User: Which surface of the Euplotes crassus cyclin-like domain-containing protein does this nanobody cover?

Target: MSGDAITLIPEARVMATTMTQINKVSRSAFKCRDFIKMSLDDYLQRIYQYSECHESCFVMAMIFIERVLQEYSASSKSLPFNVYTLCLASMVLAIKLSEDDTCNNEFYARLGGVSNDEMVELELELLKLIKFDIFISKEEFTSYQKEMISYQS

Starting nanobody: QVQLVESGGGLVQAGGSLRLSCAASGFTDEDSDVAWYRQAPGKEREWVAAIIWEVGKPRYADSVKGRFTISRDNAKNTVYLQMNSLKPEDTAVYYCNVTRGEGPPDFDQYWGQGTQVTVSA

The two are predicted to dock like this:
């Protein structure tokens, strides 16, 4: 009775596809949480719809995720995330940095299906892994945006 | 066990109005999100509107902002979708969805059977 898929904005679809592939090839990077009922596509669409964020937040989130993955490549330690929680933390950071009208952490915790304490921990762990480097130059943003657009086709 | 029953669909002329209802049973907590989705023949299901727990703000897809209003009656455990200024492109089967957080980043989702809305030119 349900339809096959919920329509995603292009940026969320690219992020979901990319993170799914990264999880396949770098499974040891992430915490093992294999049984998650909601698809990553639906999870990212939920974040987009409910936070009312601009689609540029997906570009920013992918940049932060790349910075996290570079730290993983530099060490042998697994990340303190599964794919879903890394996406959640990265999107929340992007939203808080770029949007004028943001919500409190209780809202983002409910949105992401995590506890308030876990939401705070995820944000802090993300910031630590990227060494609090939250600056994104126009050149870096544009480069990632172009790459994500090339995946939409 | 959560059960959802949609009602209020029907045939209406363009510019008209309908109010959809989603009656829920098997739960009573305010931690659930209730959303409306729609699916036209041959198209993917699309999100229309949501109301996030009692104290949250309603959310709307751009295509329905200003025309549709989602609301909740806690005493009846029912969510409504008031659809005004209906257009032929609003023609679809409308589905109620309840999403509940269950701890770790996962959700249980429940769907109704759908109610048909047809908007004639």
């Amino acid at each position: 009775m349900s339809g096959d898929a919920i329509t995603l904005i292009p940026e969320a679809r690219v992020m979901a596809t990319t993170m799914t592939q990264i999880n396949k090839v770098s499974r040891s990077a992430f915490k093992c949480r294999d049984f998650i009922k909601m698809s990553l596509d639906d999870y990212l669409q939920r974040i987009y719809q409910y936070s009312e964020c601009h689609e540029s937040c997906f570009v920013m989130a992918m940049i932060f995720i790349e910075r996290v993955l570079q730290e993983y490549s530099a060490s042998s330690k697994s990340l303190p995330f599964n794919v879903y929680t890394l996406c959640l933390a990265s999107m929340v950071l992007a939203i808080k940095l770029s949007e004028d009208d943001t919500c409190n952490n209780e809202f983002y915790a409910r949105l992401g299906g995590v506890s308030n304490d876990e939401m705070v921990e995820l944000e802090l762990e993300l910031l630590k892994l990227i060494k609090f480097d939250i600056f994104i130059s126009k050149e870096e943003f544009t480069s990632y945006q172009k790459e994500m657009i090339s995946y939409q086709s | 066990q959560v059960q959802l029953v949609e009602s209020g669909g029907g045939l209406v002329q363009a510019g008209g109005s309908l109010r959809l209802s989603c009656a829920a049973s098997g739960f009573t907590d305010e931690d659930s999100d209730v959303a409306w989705y729609r699916q036209a023949p041959g198209k993917e299901r699309e999100w229309v509107a949501a109301i996030i727990w009692e104290v949250g703000k309603p959310r709307y897809a751009d295509s329905v902002k200003g025309r549709f209003t989602i609301s909740r009656d806690n005493a009846k455990n029912t969510v409504y979708l008031q659809m005004n200024s209906l257009k032929p492109e609003d023609t679809a089967v409308y589905y109620c969805n309840v999403t509940r957080g269950e701890g770790p980043p996962d959700f249980d989702q429940y769907w109704g059977q759908g109610t048909q809305v047809t908007v004639s030119a």

Advisor: It covers a helical face carrying target R46, Y50 and R110, plus the loop around target K37 and M38. All structures and binding effects here are computed predictions, not measurements. Numbering runs sequentially along each chain, without an antibody scheme. Each round makes replacements in the reference, the best binder so far.

User: Binder P105 in CDR3 rests on target Y84 and T85. Does P105L improve affinity?

Advisor: Yes, predicted affinity improves, and this becomes the reference. Leucine contacts target I36, Y43 and Y84, with a backbone hydrogen bond to target G113. It probably fills this hydrophobic hollow better, and offers a backbone NH that proline lacks.

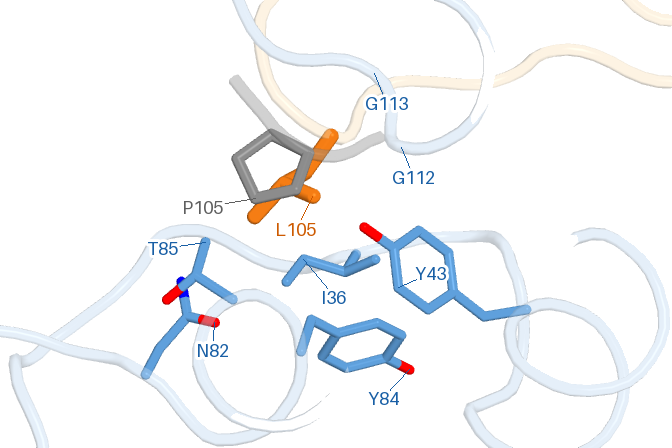
P105L near target I36, Y43 and Y84, with the old side chain gray, the new one orange and target residues blue. The close-ups each come from a single predicted structure, whose polar contacts are dashed; the text counts only contacts that most of the models share.

User: Binder D33 in CDR1 forms a salt bridge with target R46 and touches target Y50. Which way does D33Y shift affinity?

Advisor: Sharply downward, by prediction, so the reference stays. No reliable binding arrangement emerges. Tyrosine removes the charge and may crowd the site.

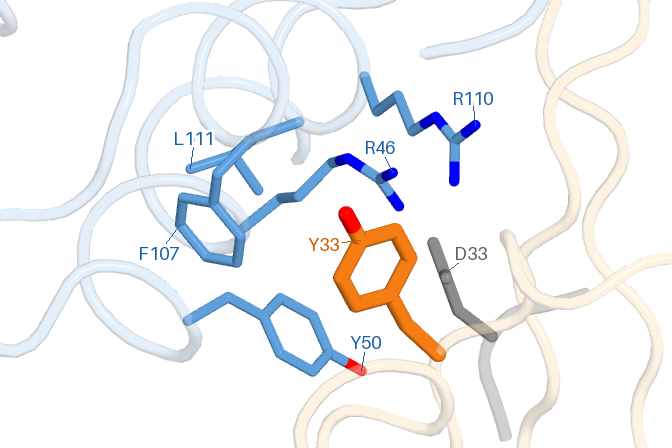
D33Y among target R46, Y50 and R110.

User: In CDR2, I52 touches target Y50, F107 and R110, and binder R59 engages target Y50 and E52. CDR3's D106 pairs with target K37. Should I52L/R59K/D106G be avoided?

Advisor: Yes, predicted binding drops steeply, and the set is discarded. Lysine preserves arginine's contacts, but leucine loses target R110 and glycine has no stable partner. The missing salt bridge and a looser loop may contribute, though the effects cannot be separated.

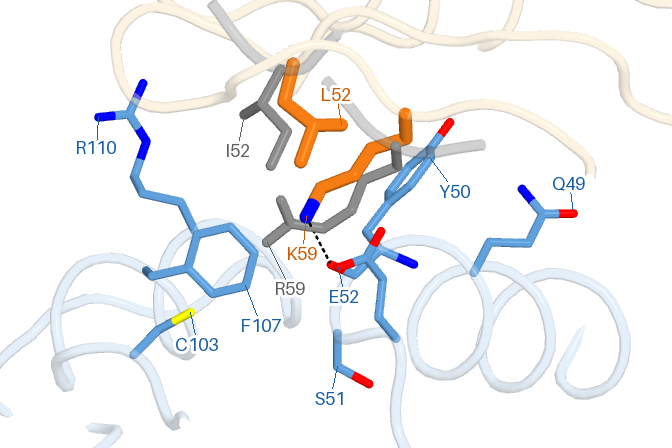
I52L/R59K beside target Y50, E52 and F107.

User: True or false: I52K alone, at that same contact with target Y50, F107 and R110, would cost binding.

Advisor: True, the predicted loss is large, and isoleucine stays. The variant has no dependable pose, plausibly because lysine buries a positive charge among aromatic rings near an arginine.

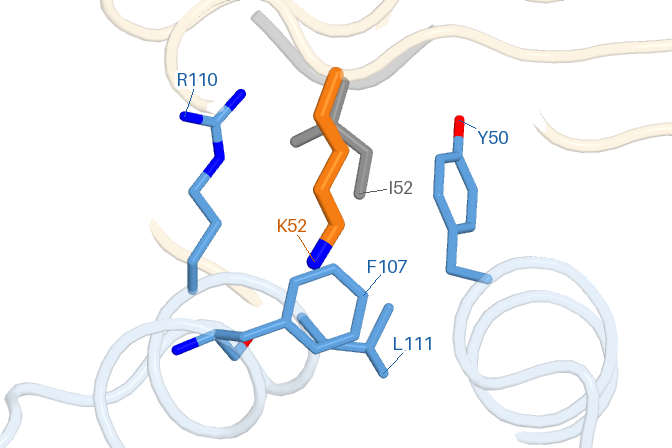
I52K laid onto the earlier pose, near target Y50, F107 and R110.

User: Binder I52 keeps those contacts, while P104 in CDR3 grazes target G113. What does I52T/P104Y do to binding?

Advisor: It strengthens predicted binding, and both replacements enter the reference. Threonine retains target Y50, while tyrosine lies against target V114 and E118, hydrogen-bonding to the latter. Binder Y37 and Q109 gain hydrogen bonds to target Q49 and D42, respectively. The broader interface may explain the gain, but neither replacement is tested alone.

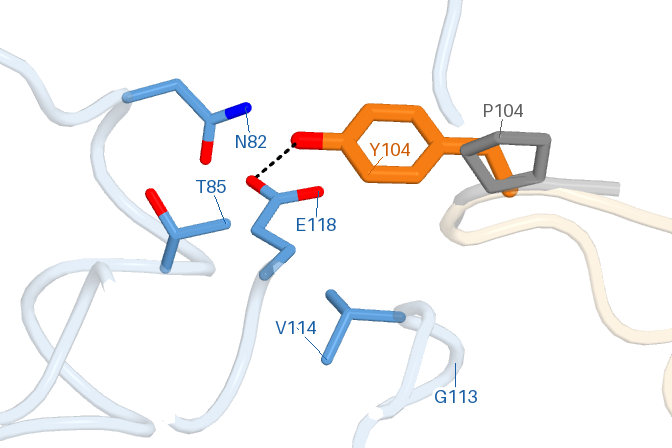
P104Y beside target G113, V114 and E118.

User: Binder Y104 now meets target V114 and E118, and binder L105 nestles among target I36, Y43, Y84 and T85. Does Y104R/L105K improve affinity?

Advisor: No, predicted affinity falls sharply, so the reference stands. Arginine only brushes target G113, and lysine leaves the hollow to pair with target D34. That salt bridge apparently cannot repay the lost hydrophobic packing.

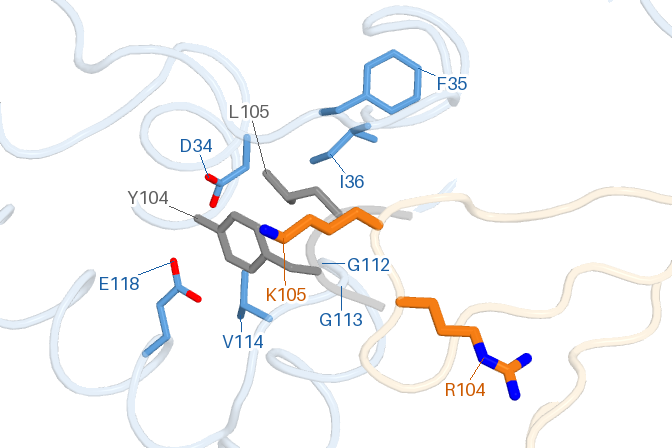
Y104R/L105K near target D34, I36 and G113.

User: Binder V34 in CDR1 scarcely reaches target Y50. Which way does V34T move affinity?

Advisor: Neither way; predicted affinity is about the same, and the reference is unchanged. Threonine's backbone hydrogen-bonds to target Y50, evidently with little net benefit.

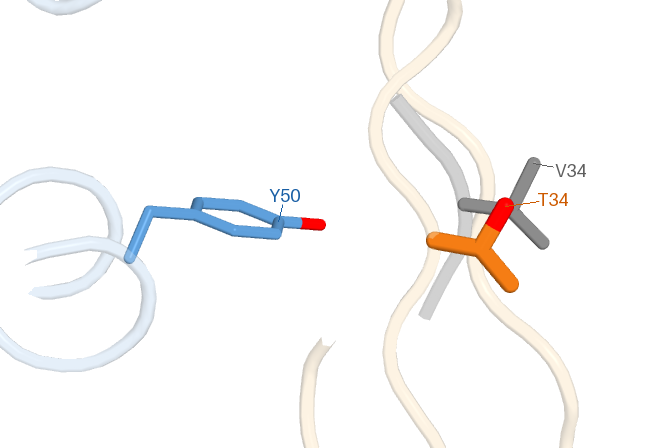
V34T beside target Y50.

User: Binder D33 pairs with target R46 and R110, and binder L105 occupies the hollow. Should D33E/L105W be avoided?

Advisor: Yes, modelled binding is far weaker, and neither is kept. No convincing complex forms. Glutamate may be too long, tryptophan too bulky, or both.

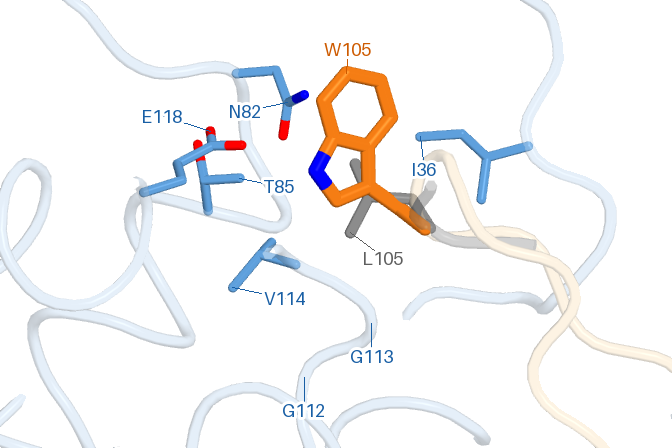
L105W laid onto the earlier pose, near target I36, T85 and V114.

User: Binder W53 in CDR2 leans on target F107 and R110, while binder Y104 and L105 cover target V114 and the hollow. True or false: W53L/Y104E/L105S would cost binding.

Advisor: True, predicted binding falls greatly, and the reference holds. The pose becomes uncertain. Serine probably underfills the hollow, and glutamate may repel target E118.

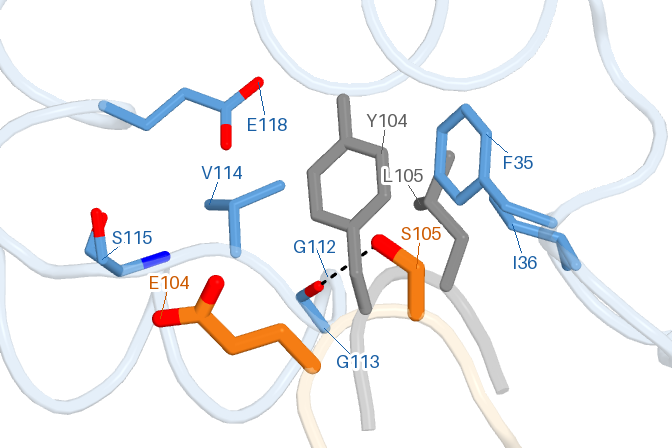
Y104E/L105S near target I36, V114 and E118.

User: From those same contacts of binder W53 and L105, what does W53N/L105F do?

Advisor: Nothing notable; predicted binding holds steady, and the pair is not adopted. Phenylalanine keeps leucine's contacts and adds target V114. Asparagine has no lasting partner, binder E54 pairs with target R110, and binder D106 loses its salt bridge. Gains and losses may cancel.

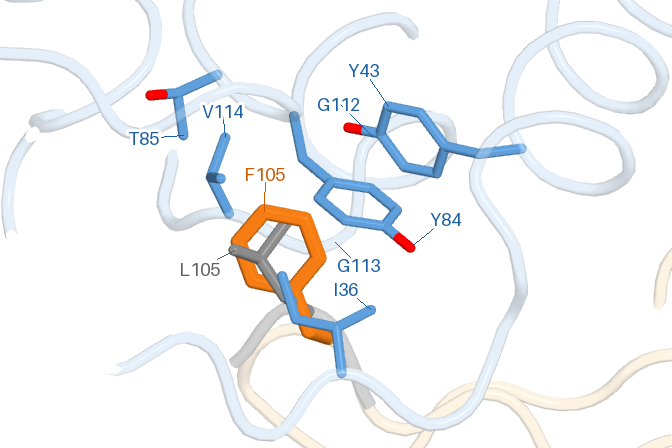
L105F among target I36, Y43, Y84 and V114.

User: Binder D106 pairs with target K37, and CDR3's Q109 touches target M38 and hydrogen-bonds to target D42. Does D106S/Q109R improve affinity?

Advisor: No, predicted affinity drops, so both are set aside. Arginine forms a salt bridge with target D42 but loses M38, while serine merely skims target K37. The new charge pair seems worth less than the contacts surrendered.

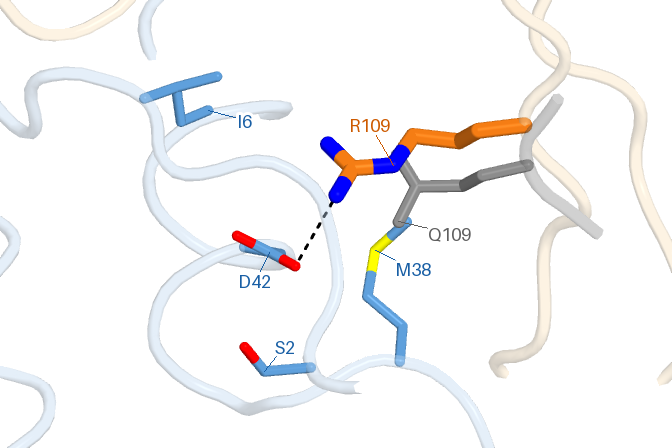
Q109R near target M38 and D42.

User: Binder I51 in CDR2 grazes target Y50, binder L105 fills the hollow, and CDR3's D108 pairs with target K37. Which direction does I51V/L105I/D108T take affinity?

Advisor: Downward, in the prediction, leaving the reference in place. Valine's contact is still marginal, isoleucine loses target Y43 and T85, and both salt bridges to target K37 disappear. Weaker charge pairing and a poorer fit for isoleucine's branching are plausible causes.

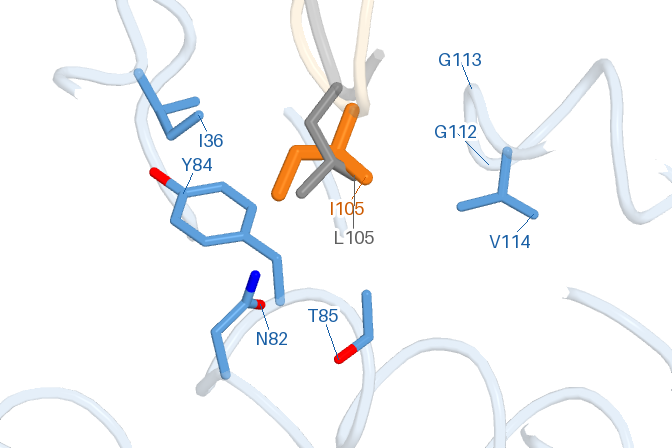
L105I near target I36, Y84 and T85.

User: Binder W53 lies against target F107 and R110, while binder V34 and E54 brush target Y50 and F107, respectively. Should V34T/W53S/E54G be avoided?

Advisor: No, it boosts predicted binding and becomes the reference. Threonine's backbone again bonds to target Y50, serine and glycine lightly touch target R110, and binder K57 gains a salt bridge with target D101. Since V34T alone is neutral, the slimmer CDR2 may be settling more comfortably, perhaps with threonine's help.

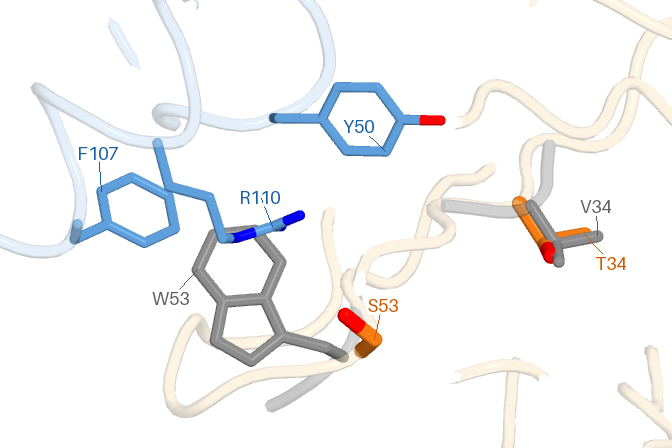
V34T/W53S near target Y50, F107 and R110.

User: Binder D33 bridges target R46 and R110, while CDR2's G54 and G56 skim target R110 and F107, respectively. True or false: D33E/G54D/G56L would cost binding.

Advisor: True, the computed loss is large, and none is retained. Both new acids pair with target R110, but the bridge to target R46 is gone, and leucine finds no stable contact. Aspartate's shorter reach at 33 may matter, as may the glycines' flexibility.

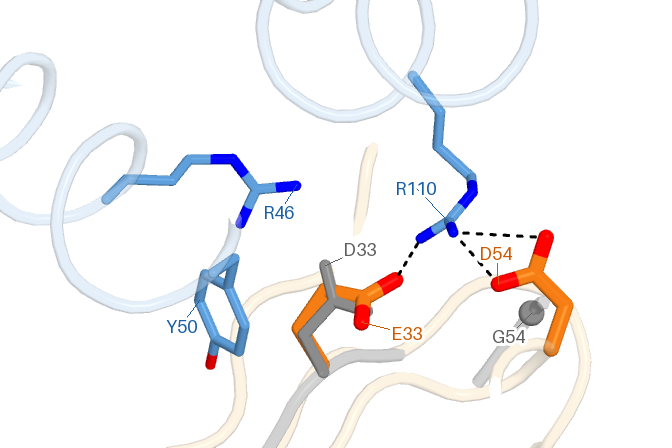
D33E/G54D beside target R46, Y50 and R110.

User: Binder G54 grazes target R110, CDR2's P58 has no regular partner, and binder Y104 covers target V114 and E118. What does G54S/P58I/Y104D do?

Advisor: It weakens predicted binding, so the reference remains. Serine and isoleucine make only glancing contacts. Aspartate pairs with target R33, giving up tyrosine's packing, and binder K57 switches from target D101 to E52. Losing the aromatic contact may contribute.

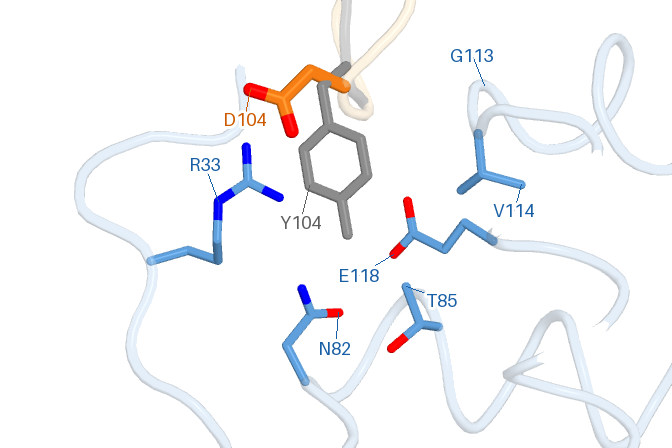
Y104D near target R33, V114 and E118.

User: Which design is best overall, and what does this target want?

Advisor: The best carries V34T/I52T/W53S/E54G/P104Y/P105L and is predicted to bind far better than the start, with a confidently modelled interface.

Its sequence: QVQLVESGGGLVQAGGSLRLSCAASGFTDEDSDTAWYRQAPGKEREWVAAITSGVGKPRYADSVKGRFTISRDNAKNTVYLQMNSLKPEDTAVYYCNVTRGEGYLDFDQYWGQGTQVTVSA

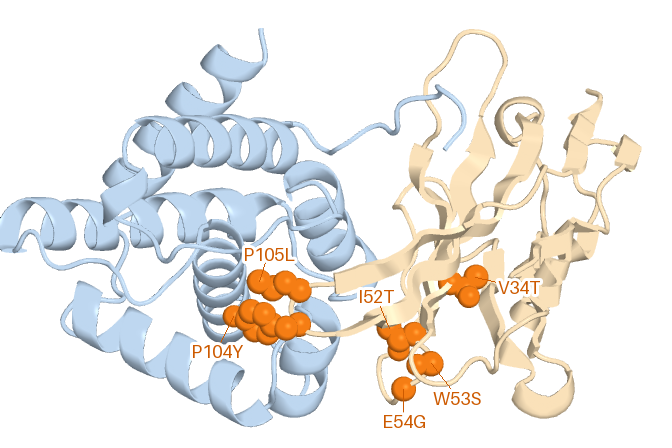
The final complex, with the target pale blue, the binder pale orange and side chains that differ from the start as orange spheres.

The predictions favor a hydrophobic CDR3 core: leucine or perhaps phenylalanine at 105 in the hollow, tyrosine at 104 over target V114 and E118, and the unchanged binder F107 against target M38 and Y43. Around it they favor aspartates, at 33 for target R46 and R110, and at 106 and 108 for target K37. In CDR2 they lean toward a compact, uncharged residue at 52 beside target Y50 and small residues at 53 and 54.

They disfavor tyrosine at 33 and lysine at 52. On the less direct evidence of combined replacements, they also discourage glutamate at 33, charge at 104, polar or very bulky residues at 105, and removing the acids that face target K37.